# Shaping a nanobody against 4a-hydroxytetrahydrobiopterin dehydratase

The target was 4a-hydroxytetrahydrobiopterin dehydratase, an enzyme that helps recycle the cofactor tetrahydrobiopterin. The site combined a largely hydrophobic helix face with the edge of a neighbouring strand.

Target sequence: MLVATSCILRSYPLYTTLFRRNMSKLSESQRDTLLKPLLDSNGWAMVTDRDAIKKSYVFSDFNEAFGFMSRVALRADKVDHHPEWFNVYNKVEVTLSTHDCQGLSTRDVDLAKFCDKVAKASKQ

Starting binder, a 116-residue nanobody (VHH): QLQLVESGGGLVQAGGSLRLSCTASGSALYMGWFRQGPGKEREFVAVIPTSDGSTYYVDSVKGRFTISRDNAKNTLYLQMNSLKSEDTAVYYCAALASKGYLRLYWGKGTRVTVSS

The predicted pose of the binder on its target:
Amino acid sequence: MLVATSCILRSYPLYTTLFRRNMSKLSESQRDTLLKPLLDSNGWAMVTDRDAIKKSYVFSDFNEAFGFMSRVALRADKVDHHPEWFNVYNKVEVTLSTHDCQGLSTRDVDLAKFCDKVAKASKQ
Amino acid sequence: QLQLVESGGGLVQAGGSLRLSCTASGSALYMGWFRQGPGKEREFVAVIPTSDGSTYYVDSVKGRFTISRDNAKNTLYLQMNSLKSEDTAVYYCAALASKGYLRLYWGKGTRVTVSS
Repeated sequence: MLVATSCILRSYPLYTTLFRRNMSKLSESQRDTLLKPLLDSNGWAMVTDRDAIKKSYVFSDFNEAFGFMSRVALRADKVDHHPEWFNVYNKVEVTLSTHDCQGLSTRDVDLAKFCDKVAKASKQ
Repeated sequence: QLQLVESGGGLVQAGGSLRLSCTASGSALYMGWFRQGPGKEREFVAVIPTSDGSTYYVDSVKGRFTISRDNAKNTLYLQMNSLKSEDTAVYYCAALASKGYLRLYWGKGTRVTVSS
């Protein structure tokens, strides 16, 4: 059944496969094209001993930090994918990983980009 | 699980006032108000952290809305003055943890309608 389970996923209707697409770990190609820019250019870093990324944001005050957290929380609810986070005053630390694949998926990349977009629109 | 129950919504004429209340079944570090207008996304309105009585507002309500809380009653308030038609929305009480997963806890909402 385990080998057949893998074959079952391939034999099931395409819409089922597409529905589950974002649960897979990033491939090496996706790591090069999607993840690497976040690490190299956008201030994200790999978490030690975990397939996860994190970034710290510093805002001008608590109002801006809370606005950031609120906008990210609303998107997280909409896509049903929630980052880990820690907030002290004007600082927010965001950690992203996908529990279902025990590592990074495209859902983490997508939400990381959204976090950066929201932070860019906020006063830092 | 934290439960939040709003009350105080209703129909009011432009320029009028309403006071919303939210009773919580437990404690949260940040409590606030959000709203969702017709055909719009839910947006932040006001928040009050637990510790020092500081308050934070979206620009469109500054000077008109006042958030407060009564810790003894575990109740959050939103005093809404000088209401405008664009304030028409369902108003949600929300709580946000200061650590852990980035998740808002929501009440069921209370409807505010501002007629011109």

All structures and outcomes here are computed predictions that have not been verified by experiment. Residues are numbered sequentially along each chain, without an antibody numbering scheme.

The helical part of the site ran from target F62 to D77, and a loop carrying H82 and P83 led into the strand at E84, W85 and N87. In the starting design, binder Y30, F34, F44, V47, P49 and Y56 lay against the helix. The binder's third hypervariable loop, CDR3, reached both helix and strand and formed backbone hydrogen bonds along the strand's edge.

## CDR3 between the helix and the strand

With L to H at position 102, the binder was predicted to grip the target less tightly than the starting design. L102 had nestled among target V72, A73, P83 and W85, its backbone hydrogen-bonded to that of P83. Histidine could not be placed reliably, but a polar ring is plausibly a poor match for so greasy a pocket. Leucine stayed.

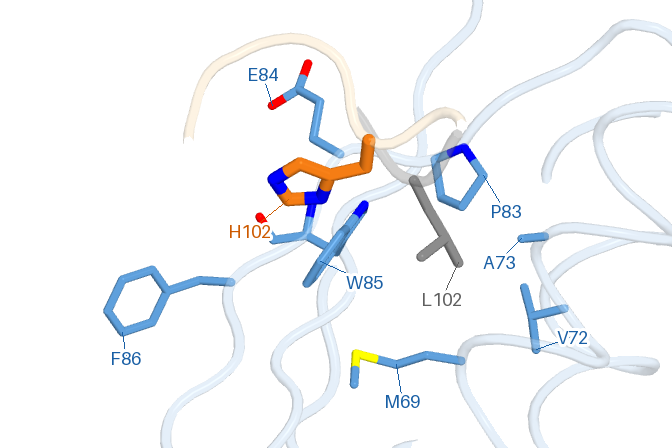
L to H at position 102, overlaid on the earlier pose near target V72, A73, P83 and W85, with the old side chain gray, the new one orange and target residues blue. These views use one predicted model apiece and draw its polar contacts as dashes; only those that persist from model to model count as bonds in the text.

Predicted binding went up with L to F at position 96. Leucine had touched target F66 and W85, and phenylalanine kept both while reaching M69 and A73. The larger ring probably filled the space between helix and strand more fully. That apparently outweighed the loss of binder S98's backbone bond to target N87, and of contacts from binder K99 to target F86 and binder L102 to target A73. Binder Y101 also gained a contact with target H82. F96 was carried forward.

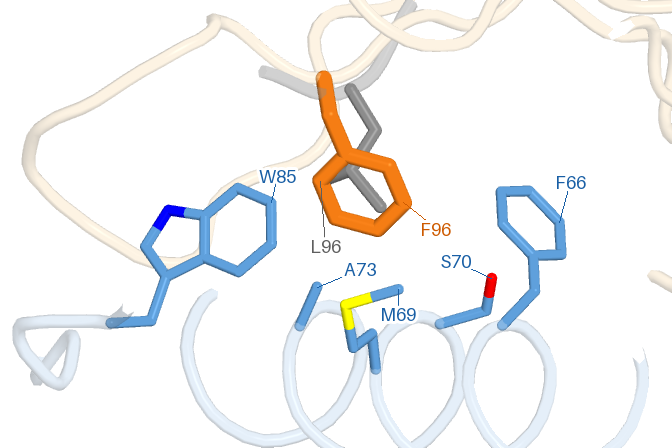
L to F at position 96, with target F66, M69, S70, A73 and W85.

Benchmarked against the best design so far, the variant with K to P at position 99 ranked about equally for predicted binding. Neither residue made a lasting contact with the target, and the loop seemed to tolerate both proline's rigidity and the loss of a positive charge. K99 was retained.

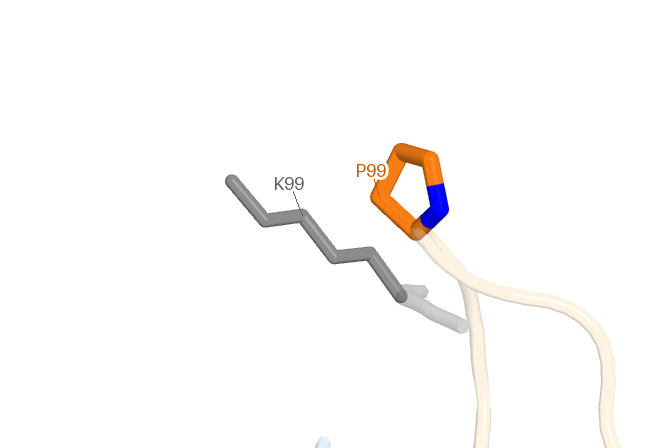
K to P at position 99, with no target residue near enough to draw.

G to V at position 100 was a large gain for predicted binding. Both residues made the same backbone-to-backbone hydrogen bond with target W85, and the only addition was a backbone hydrogen bond between binder S98 and that tryptophan. Glycine is very flexible, whereas valine, branched at its beta carbon, favors an extended backbone. The mutation may therefore have held the loop in a shape suited to pairing with the strand. V100 joined F96 in the best design so far.

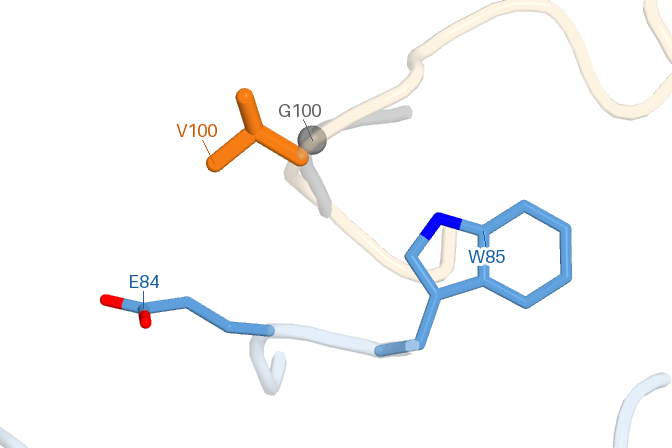
G to V at position 100, beside target E84 and W85.

## The helix face around target F66

The form with V to L at position 47 was modelled as gripping the target far less tightly. Either side chain rested against target F66, and binder R103 even gained a hydrogen bond to target H82, so the contacts did not explain the drop. One possibility is that the longer leucine crowded a closely fitted surface. V47 was kept.

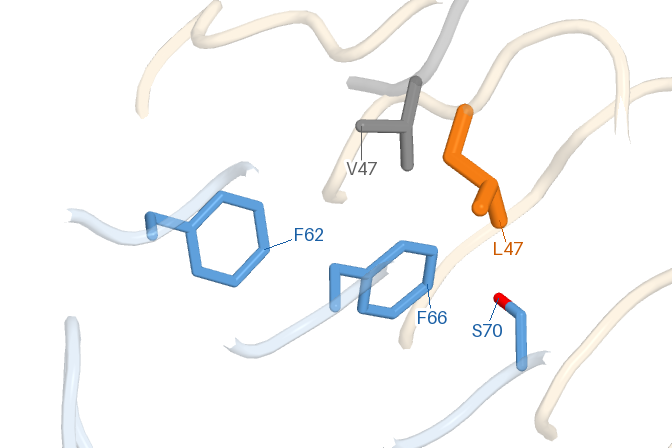
V to L at position 47, facing target F62, F66 and S70.

Computed binding fell sharply with F to Y at position 96. Tyrosine preserved the contacts with target F66, A73 and W85, but lost M69 and formed a hydrogen bond to S70. Burying a hydroxyl means stripping water from it, and the new bond probably could not repay that cost in such hydrophobic surroundings. F96 remained.

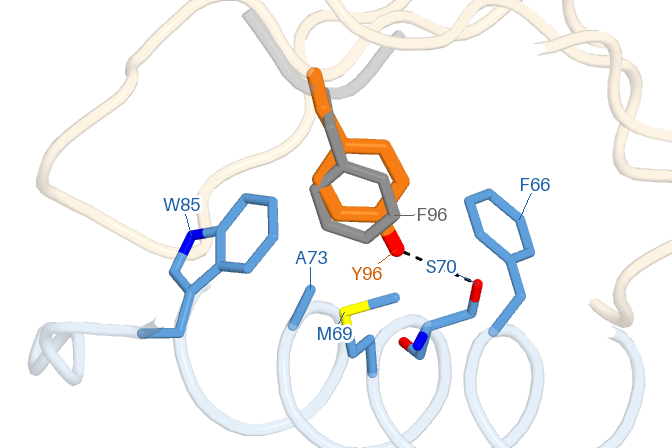
F to Y at position 96, among target F66, M69, S70, A73 and W85.

## The strand edge and its adjoining pocket

Compared with the best design so far, the variant with K to E at position 99 ranked lower for predicted binding. Lysine had only grazed target W85, whereas glutamate made a backbone hydrogen bond to it, and binder S98 lost its own. Binder V100 gained a contact with target E84, and binder R103 a hydrogen bond to target H82. Despite these additions, the loop may have settled less favorably along the strand. The mutation was dropped.

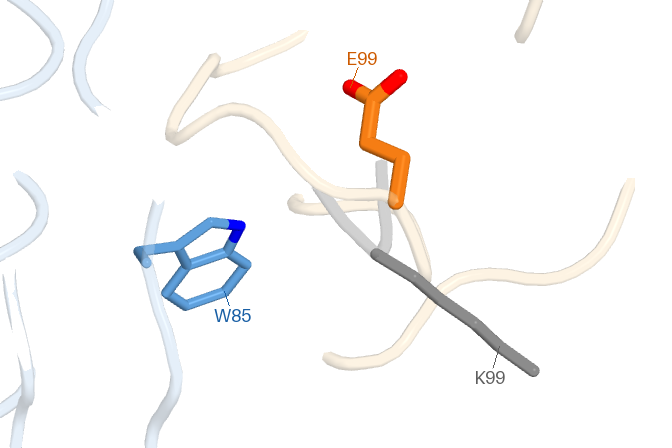
K to E at position 99, next to target W85.

L to M at position 102 was a loss for modelled binding. Methionine kept leucine's contacts with target M69, V72, P83 and W85, preserved the backbone bond to P83 and added A73. The contacts alone thus gave no reason for the loss, though a flexible, unbranched chain may cost more to fix in place. L102 stayed.

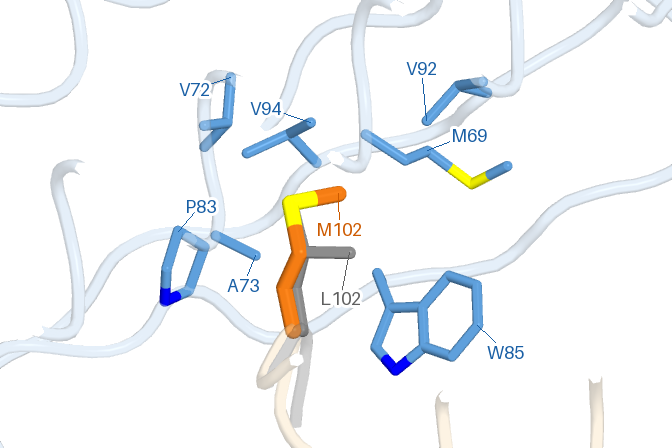
L to M at position 102, with target M69, V72, A73, P83, W85, V92 and V94.

With L to V at position 102, the binder was expected to hold the target much less tightly. Leucine had bridged from target M69 and V72 to P83 and W85, while the valine variant had no dependable placement. Valine is also hydrophobic, so its shorter reach and different branching were the likelier problems. Leucine was again retained.

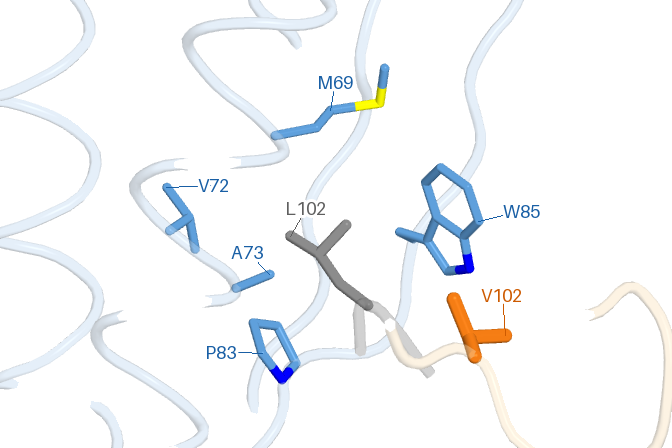
L to V at position 102, overlaid on the earlier pose among target M69, V72, A73, P83 and W85.

Predicted binding went down with K to S at position 99. Where lysine had brushed target W85, serine formed a backbone hydrogen bond. Binder S98 lost its bond to W85, and binder V100 met target E84. Glutamate had produced the same rearrangement, and uncharged proline had been tolerated in an earlier background, so a shifted loop fits the results better than charge alone. K99 stayed.

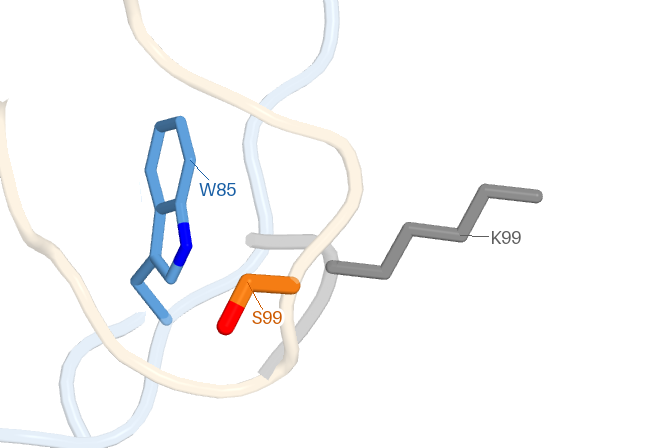
K to S at position 99, next to target W85.

## Framework and loop positions across the site

Set against the best design so far, the variant with V to T at position 47 ranked far lower for computed binding. Threonine still touched target F66, and binder W106 gained a hydrogen bond to target D77. Because threonine has nearly valine's shape, with a hydroxyl replacing a methyl, the result suggests that polarity was unwelcome against the aromatic ring. Valine was kept.

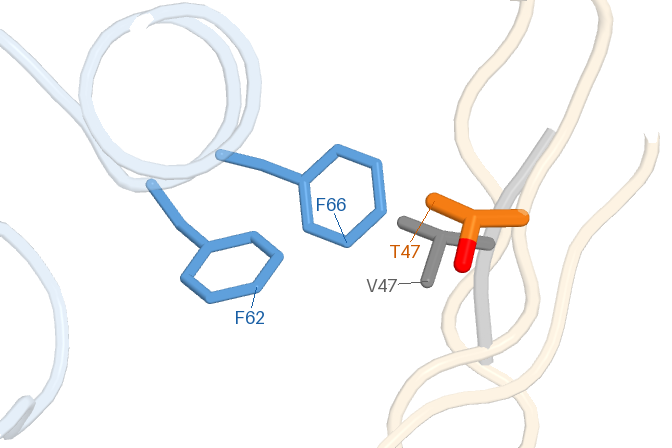
V to T at position 47, facing target F62 and F66.

V to I at position 100 was predicted to be roughly binding-neutral. The backbone pairing with target W85 persisted, and the extra carbon found no new contact. Both residues are beta-branched, which supports the idea that this position acted through backbone shape. V100 remained.

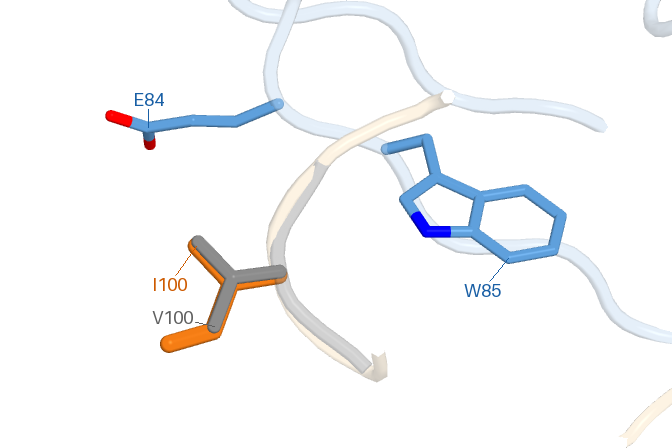
V to I at position 100, beside target E84 and W85.

The form with V to K at position 47 had a far weaker predicted grip. Lysine kept valine's contact with target F66 and added a hydrogen bond to N63, but binder L29, F34 and F44 lost touch with target W85, S70 and F66, respectively. A long, charged chain probably disturbed the surrounding fit. Together with leucine and threonine, it pointed to a need for something both small and nonpolar, and V47 stayed.

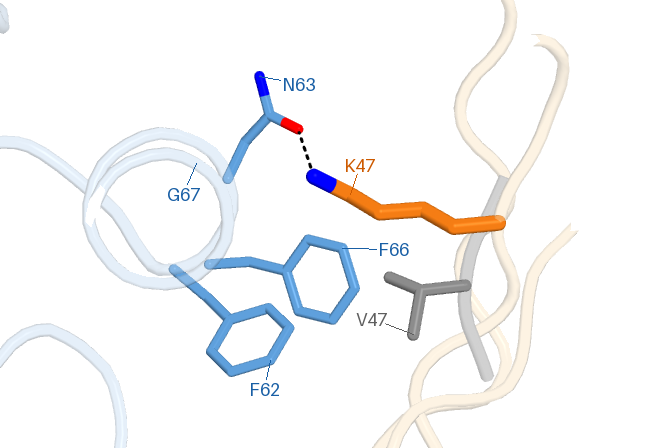
V to K at position 47, with target F62, N63, F66 and G67.

Modelled binding rose with M to L at position 31. Neither residue touched the target consistently, and the only contact change was that binder L29 parted from target W85, which did not explain the gain. Leucine may have altered the nanobody's internal packing beside its interface residue Y30. L31 was carried forward with F96 and V100.

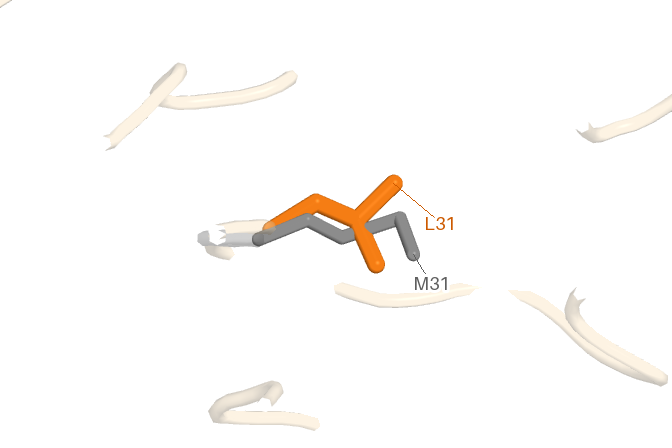
M to L at position 31, with no target residue near enough to draw.

L to T at position 102 was a large loss for predicted binding. Leucine had contacted target M69, V72, A73, P83 and W85, whereas threonine's position was too uncertain to interpret. Being short like valine and polar like histidine, it plausibly shared both drawbacks. L102 was retained.

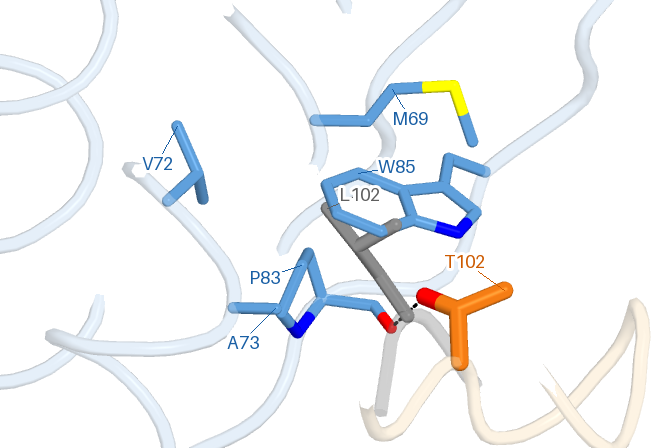
L to T at position 102, overlaid on the earlier pose among target M69, V72, A73, P83 and W85.

Benchmarked against the best design so far, the variant with D to S at position 52 ranked lower for predicted binding. Neither side chain held a stable contact with the target. Binder L102 lost its contact with target A73, but how the mutation led to the lower rank was unclear. D52 stayed.

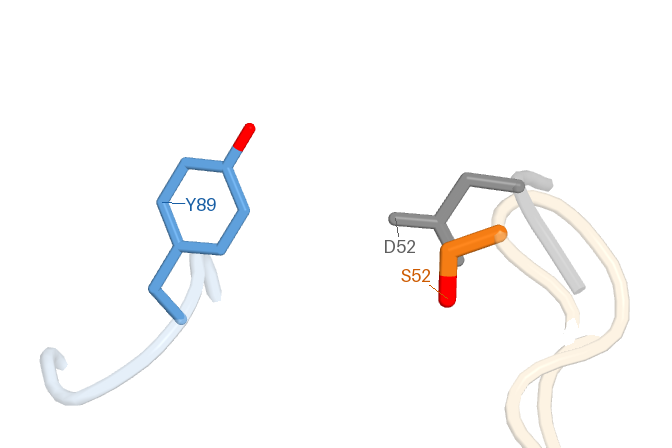
D to S at position 52, with target Y89.

## The whole interface

The best design overall combined M to L at position 31, L to F at position 96 and G to V at position 100. It ranked far above the starting design for predicted binding, and its interface was modelled with confidence.

Final sequence: QLQLVESGGGLVQAGGSLRLSCTASGSALYLGWFRQGPGKEREFVAVIPTSDGSTYYVDSVKGRFTISRDNAKNTLYLQMNSLKSEDTAVYYCAAFASKVYLRLYWGKGTRVTVSS

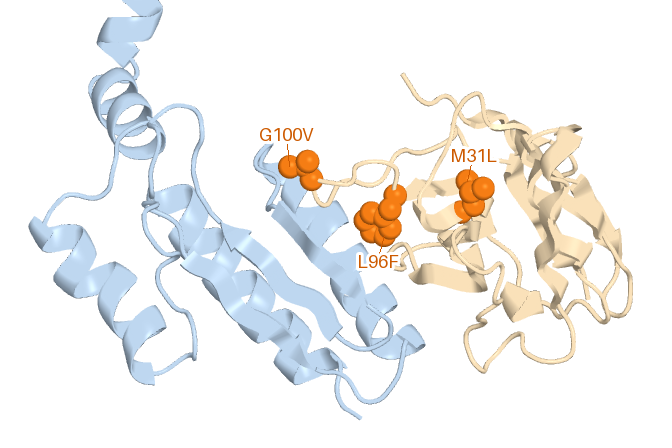
The final complex, with the target pale blue, the binder pale orange and the side chains that differ from the start as orange spheres.

The predictions favored a binder that covered the target's helix with closely fitted hydrophobic side chains while pairing its backbone with the strand. That meant a small, nonpolar valine at position 47 against target F66, a phenylalanine at 96 between helix and strand, and a leucine at 102 in the pocket lined by target M69, V72, A73, P83 and W85. Beside target W85, position 100 did best with a beta-branched valine or isoleucine. Binder Y30, F34, F44, Y56, Y101 and W106 supplied further aromatic contacts, although they were not varied.

With little or no direct contact, the predictions also favored leucine at binder position 31, aspartate over serine at 52, and lysine over glutamate or serine at 99. They argued against polar groups at 47, 96 and 102, extra length at 47, a shorter or more flexible chain at 102, and glycine at 100. At the hydrophobic positions, an added hydrogen bond was no substitute for a side chain of suitable size and polarity.